An isoleucine on a loop of KaiB, a circadian clock protein from Pseudomonadota, lies at the center of this binding site, offering both a nonpolar side chain and a backbone open to hydrogen bonding. Facing it is a 66-residue minibinder.

Target sequence: MTSDAAVPIPDPGRYKLCLFVTGSTPRSARAIENMQKICDENLHGRYDLEIIDVYENPEATRDLQIIATPTLVKILPEPLRRIIGDLSDKERVLAGLNLAPVGAAHNRSK

Starting binder: STYEKLKKIAEKAEDKETAAEILEEFLELLKNGYDEEDFLLEPLGLSEEDKKEFEKLLKEYKKEIQ

All structures and binding effects here are computed estimates that only experiments could confirm.

That isoleucine is target I67. At the start, the binder's second helix rests against it, while the following binder loop reaches across to target R27 and T69. Each round mutates the running best and is compared with it, and only mutations from rounds expected to help are carried forward.

## Round 1

In the binder loop, D38 forms a salt bridge with target R27, and L40 lies against target V54, I66 and I67. Their backbones hydrogen-bond to target T69 and I67, respectively. What do D38E and L40M do?

Prediction: The pair is expected to help and is kept. Those contacts persist, and binder G33 and Y34 now reach target R27, although binder E25 loses its salt bridge to target R82. Longer side chains may let the loop settle better, but neither mutation can be credited alone.

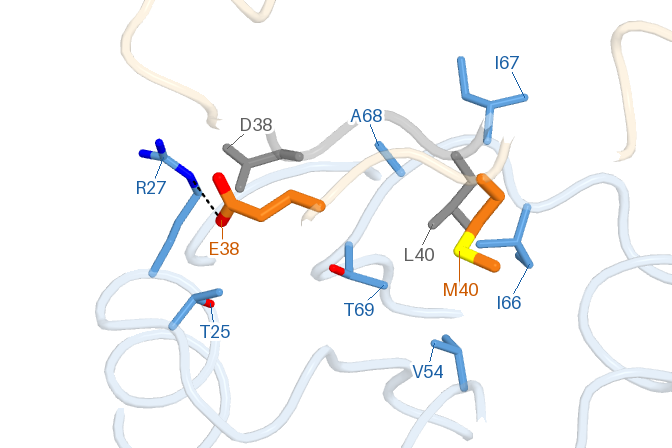
D38E and L40M near target R27, V54, I67 and T69, with old side chains gray, new ones orange and target residues blue. These views use one predicted model apiece and draw its polar contacts as dashes; the text counts only contacts that most of the models share.

## Round 2

Binder loop residue P43 now rests on target I67. How does P43L fare?

Prediction: It is expected to hurt badly, and no reliable complex emerges. Leucine is also nonpolar, so the missing feature may be proline's ring, which restrains the backbone.

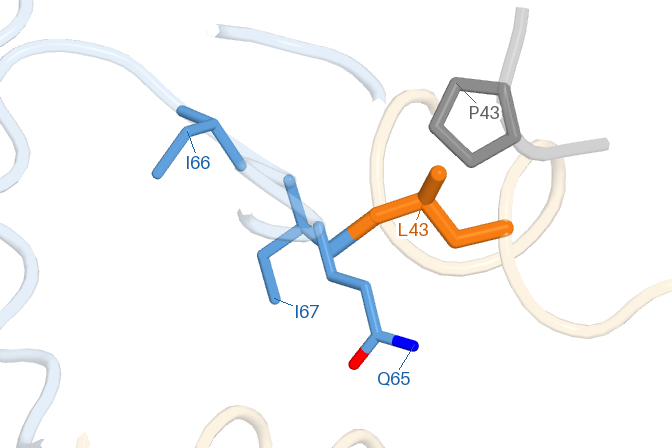
P43L beside target Q65, I66 and I67.

## Round 3

On the binder's second helix, I22 and F26 both touch target I67. What follows from I22F and F26Y?

Prediction: Together they are expected to hurt greatly. The binder's placement becomes uncertain, leaving no contacts to explain why.

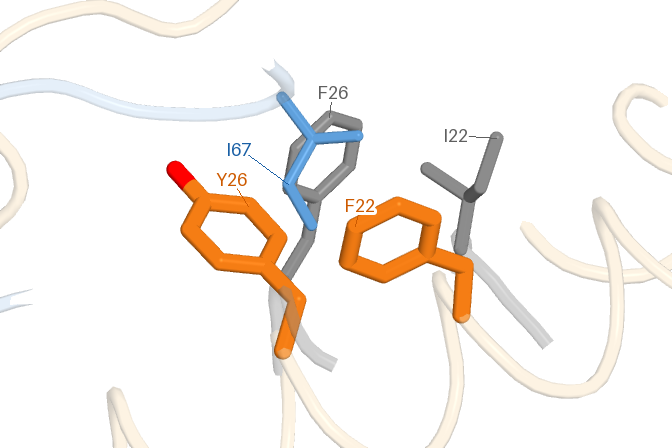
I22F and F26Y near target I67, with the variant overlaid on the earlier design's pose.

## Round 4

F39 in the binder loop only grazes target I67 and A68. Does F39I matter?

Prediction: This mutation is expected to help, and it joins the running best. I39 makes just as little contact, but binder E37 gains a backbone hydrogen bond to target T22, and binder M40 reaches target T61. The benefit may be indirect, with the branched isoleucine shaping the loop so that its neighbors fit.

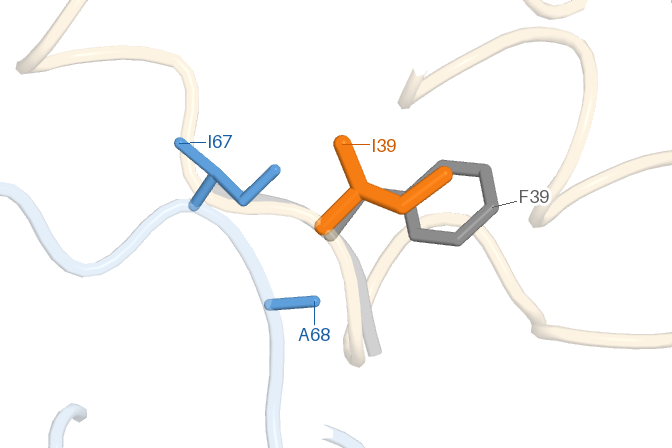
F39I next to target I67 and A68.

## Round 5

Binder G33 hydrogen-bonds to target R27 through its backbone, E38 pairs with the same arginine, and M40 spans target V54, T61 and I66 through T69. What about G33D, E38T and M40L?

Prediction: The combination is expected to hurt severely. The binder shifts, D33 has no lasting contact, T38 trades the salt bridge for a hydrogen bond to target T22, and L40 covers less surface. Releasing the arginine is one plausible cause.

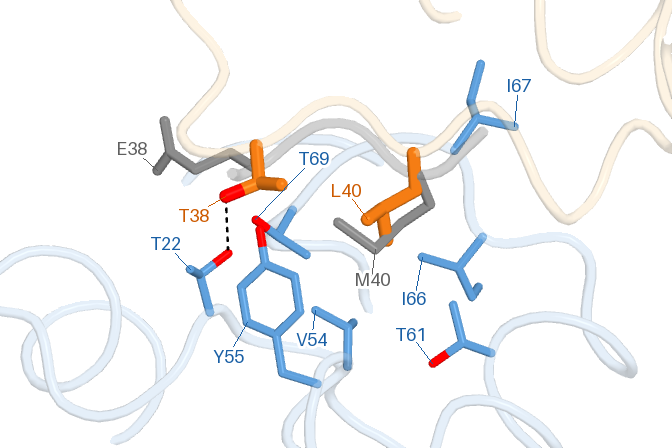
M40L and E38T among target T22, V54, I67 and T69.

## Round 6

L27, on the binder's second helix, has no consistent partner, while E38 pairs with target R27. How do L27E and E38D compare with the running best?

Prediction: They are expected to hurt a great deal. D38 keeps the salt bridge and E27 stays off the target, but binder E37 loses target T22. The shorter acid may tug the loop out of place, or replacing leucine with a charge may unsettle the fold.

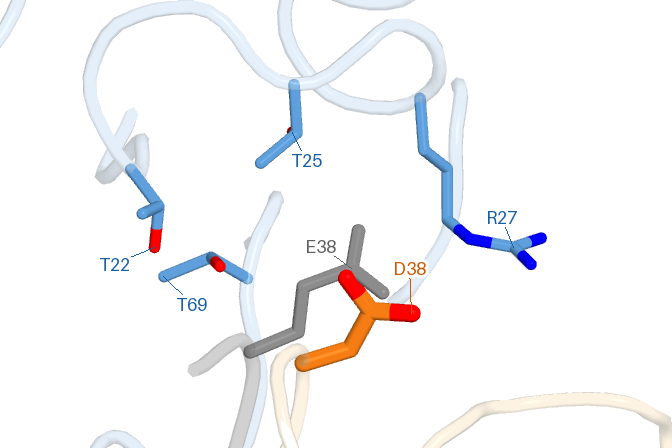
E38D with target T22, T25, R27 and T69.

## Round 7

Binder E38 holds target R27, and E42, farther along the loop, brushes target T61 and R62. What if E38D and E42D shorten both acids?

Prediction: Shortening them is expected to hurt sharply, with no dependable binding arrangement. The charges are unchanged, which suggests that reach or backbone preference matters.

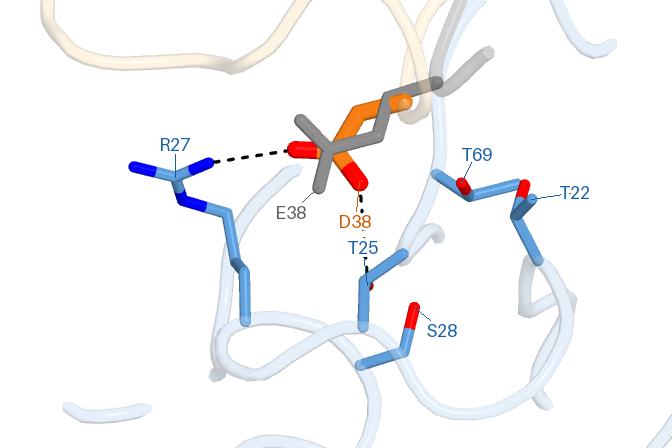
E38D near target T22, R27, S28 and T69.

## Round 8

Binder E37 touches target T22, T25 and Y55, E38 pairs with target R27, and M40 lies across the patch around target V54 and I66. What comes of E37D, E38D and M40I?

Prediction: These are expected to hurt substantially. D38 retains its salt bridge, but D37 loses steady contact and I40 no longer reaches target V54, T61 or I66. Similar chemistry apparently cannot make up for lost length.

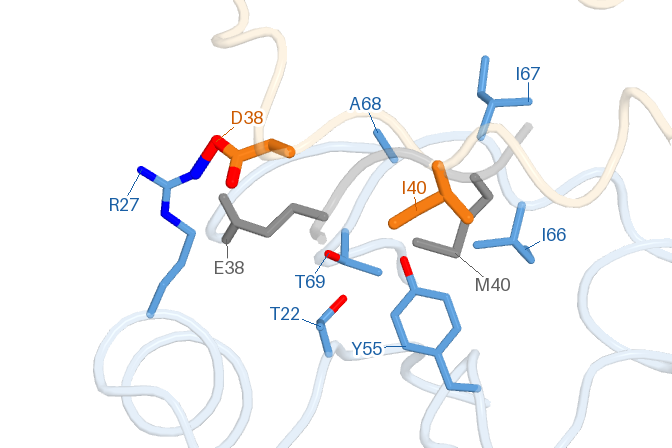
M40I and E38D alongside target R27, I66, I67 and T69.

## Round 9

I22, E25 and F26 line the binder helix where it meets target I67. What is the effect of I22F, E25K and F26Y?

Prediction: The trio is expected to help and is carried forward. All three still touch target I67, and F22 adds target Q65, perhaps because its ring covers more surface. The same aromatic pair fares poorly in round 3, so context seems decisive. Both E25K and F39I distinguish this design from that one, and their roles cannot be separated.

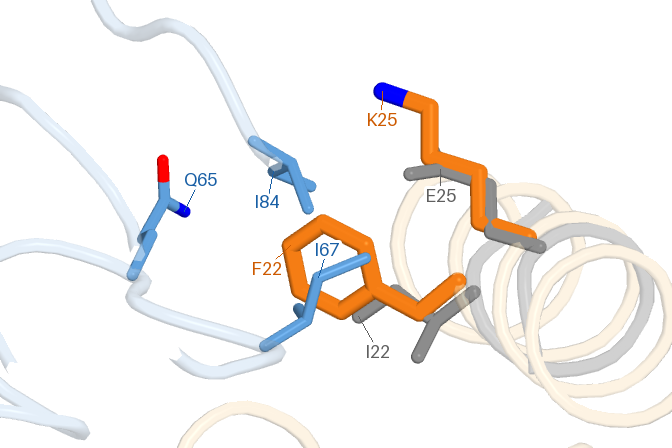
I22F and E25K near target Q65, I67 and I84.

## Round 10

In the binder loop, Y34 leans on target R27 and I84, and M40 fills the patch by target V54 and I66. How do Y34D and M40W perform?

Prediction: They are expected to hurt heavily, and the binder cannot be placed with confidence. Losing the tyrosine ring, crowding the patch with rigid tryptophan, or both could be responsible.

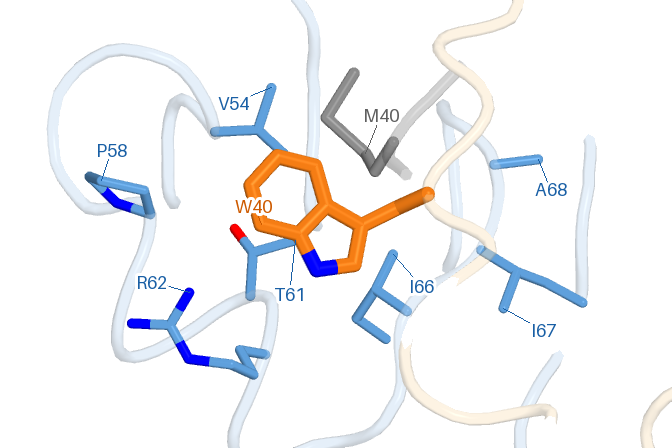
M40W amid target V54, P58, T61, I66 and I67.

## Round 11

Binder E38 pairs with target R27, and E42 now rests against target R62. What happens with E38T and E42S?

Prediction: Removing both acids is expected to hurt greatly. T38 keeps only the backbone bond to target T69, S42 makes scant contact, and binder G33 and Y34 lose target R27. The salt bridge may position that arginine for its other partners.

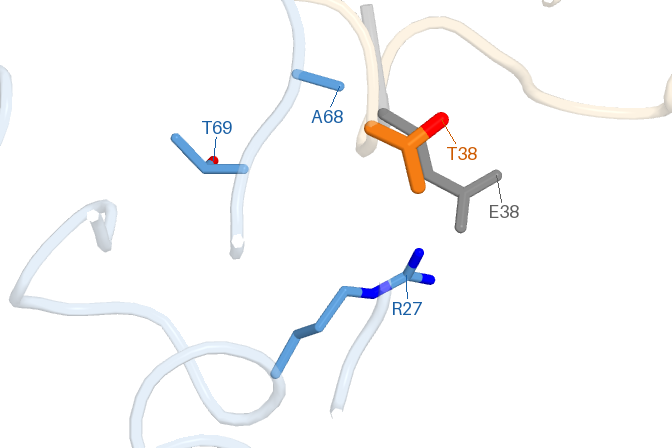
E38T by target R27, A68 and T69, with the old binder overlaid on the new pose.

## Round 12

Binder Y34 contacts target R27 and I84, while P43 sits along target Q65, I66 and I67. Where do Y34D and P43N lead?

Prediction: This pair is expected to hurt badly. D34 forms a salt bridge with target R27 but sits near the like charge of target D86, and N43 hydrogen-bonds to target T61 and I66. The binder shifts, taking its K25 and Y26 off target I67. New polar bonds seem a poor trade for the lost packing.

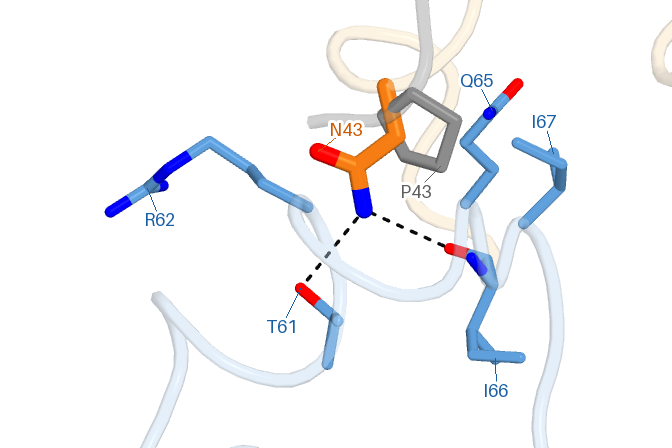
P43N facing target T61, Q65, I66 and I67.

## Round 13

K25 on the binder helix touches target I67, and E38 in the loop holds target R27. What do K25L and E38H bring?

Prediction: By a wide margin, they are expected to hurt. L25 keeps its contact, and H38 hydrogen-bonds to target T25 and T69, but the salt bridge disappears and binder G33 and E37 lose contacts. A largely neutral histidine probably suits the arginine less well than glutamate does.

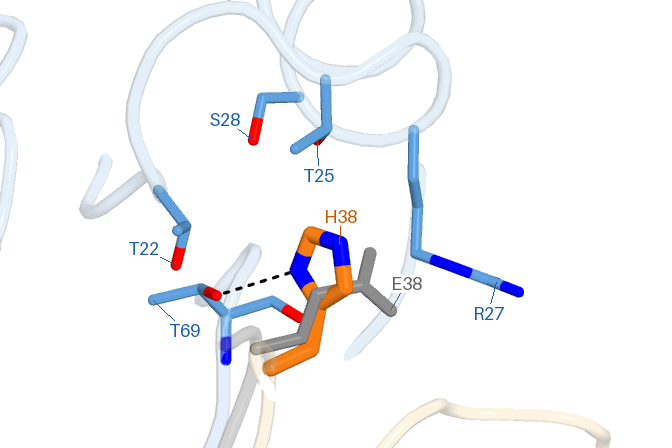
E38H surrounded by target T22, T25, R27 and T69.

## Round 14

The ring of binder Y26 extends from the helix onto target I67. What does Y26L do alone?

Prediction: It is expected to hurt severely. L26 hardly reaches the isoleucine, and binder L29 loses target A68, although binder Y34 picks it up. An aromatic ring likely spans a gap that leucine cannot.

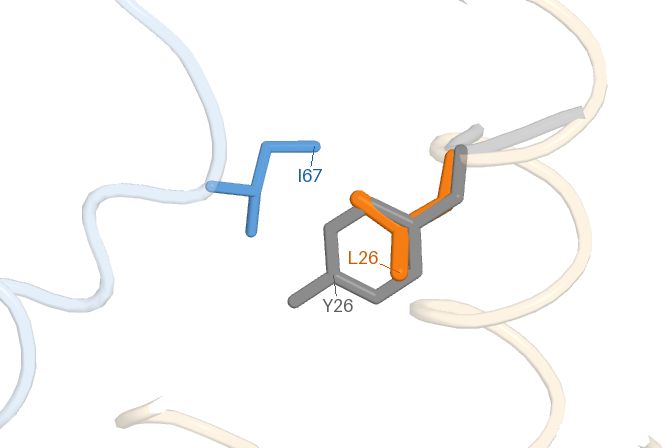
Y26L opposite target I67.

## Round 15

Binder Y34 and E38 share target R27, with the tyrosine also touching target I84. How about Y34W and E38T?

Prediction: The two are expected to hurt a great deal. W34 spreads onto target A68, T69, P70 and G85, yet T38 lacks the salt bridge and binder E37 leaves target T22. Those losses may outweigh the broader contact, though tryptophan's own effect remains unknown.

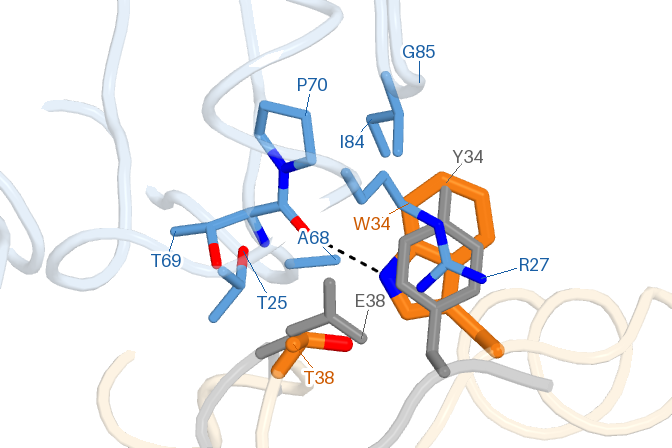
Y34W and E38T near target R27, T69, P70 and I84.

## Round 16

Along the binder loop, E38 meets target R27, M40 covers the patch by target V54, and P43 borders target Q65 through I67. What results from E38A, M40Y and P43A?

Prediction: This set is expected to hurt heavily, yielding no trustworthy complex. A charge, a flexible nonpolar chain and a backbone restraint vanish together, and any could matter.

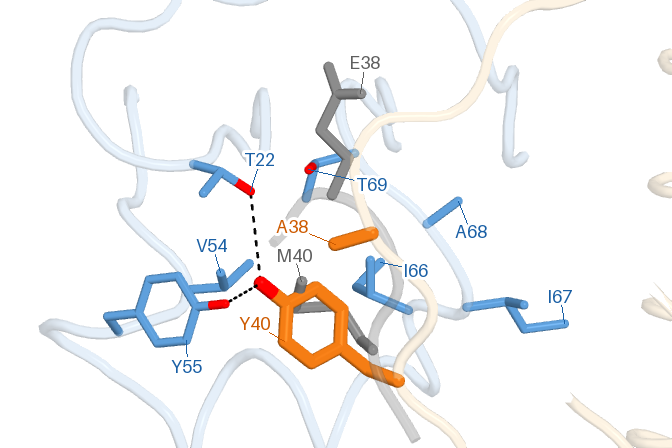
M40Y and E38A with target T22, V54, I66 and T69.

## Round 17

Binder Y34 lies against target I84 and the positively charged R27. How does Y34E fare by itself?

Prediction: The swap is expected to hurt sharply, leaving the binder without a well-defined position. Although glutamate could pair with arginine, this spot appears to need the ring's broad surface.

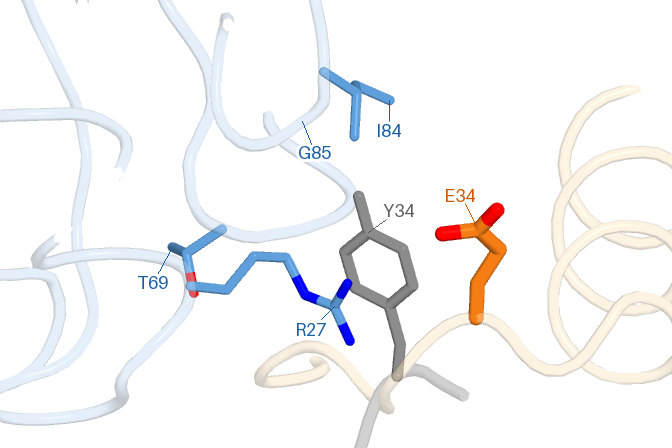
Y34E near target R27, T69, I84 and G85, with the variant superimposed on the earlier design's pose.

## Round 18

Binder Y34 and E38 engage target R27, and E37 lies against target T22 and T25. What is the effect of Y34L, E37A and E38D?

Prediction: Together they are expected to hurt substantially, and no convincing complex forms. Each side chain shrinks, possibly leaving too little to support this end of the interface.

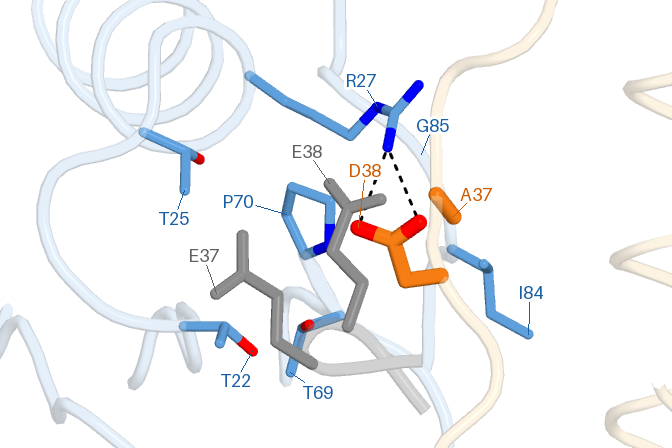
E38D and E37A beside target T22, T25, R27 and T69.

## Round 19

Binder E37 touches target T22 and T25, next to the salt bridge between binder E38 and target R27. What do E37T and E38M do?

Prediction: They are expected to hurt greatly, with the binder's position unresolved. Methionine offers length without charge, so the missing acid is a plausible cause, though E37T may contribute.

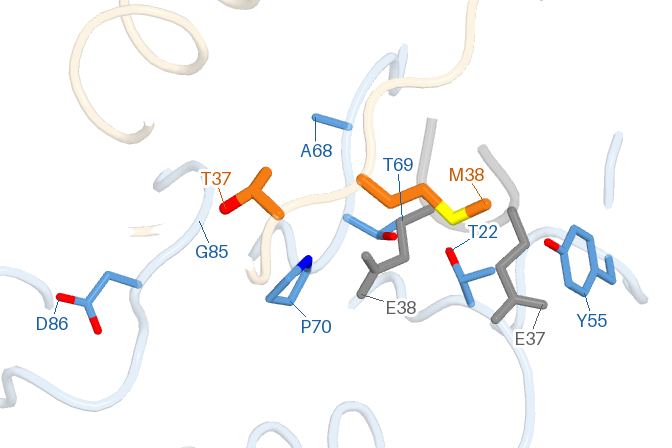
E38M and E37T near target T22, Y55, A68 and T69.

## What the target asks of a binder

The best design overall comes from round 9 and carries I22F, E25K, F26Y, D38E, F39I and L40M. Together these are expected to help greatly relative to the start, and the interface is predicted with confidence.

Final binder: STYEKLKKIAEKAEDKETAAEFLEKYLELLKNGYDEEEIMLEPLGLSEEDKKEFEKLLKEYKKEIQ

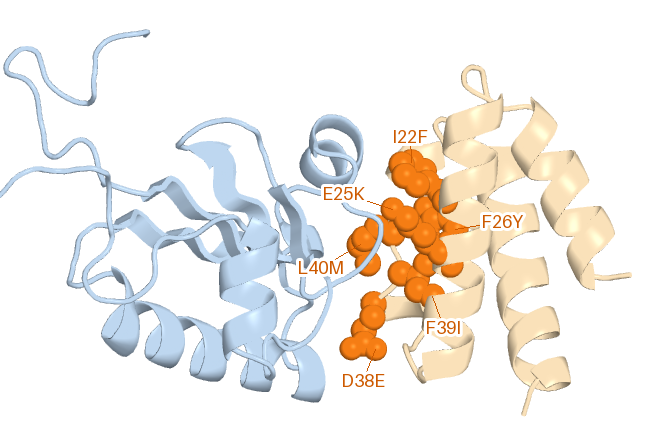
The whole final complex, with the target pale blue, the binder pale orange and side chains that differ from the start as orange spheres.

The predictions favor a binder loop whose backbone hydrogen-bonds to target T69 and I67 from positions 38 and 40. They favor glutamate at 38, to pair with target R27, and flexible methionine at 40, to cover the patch around target V54, T61 and I66. Both preferences are inferred from combined mutations. Binder G33 and E37 add backbone bonds to target R27 and T22.

Single mutations give the clearest guidance. The predictions prefer tyrosine to leucine at binder position 26, against target I67, and tyrosine to glutamate at 34, against target R27 and I84. They also favor isoleucine at 39 and proline at 43, probably for loop shape. On the helix, binder F22 and K25 are supported only as a group with Y26.

The changes to avoid, on these predictions, are shortening or neutralizing the loop's acids, removing the rings at 26, 34 or 43, and placing a bulky aromatic at 40. Extra contacts at one position deserve caution when its neighbors lose theirs.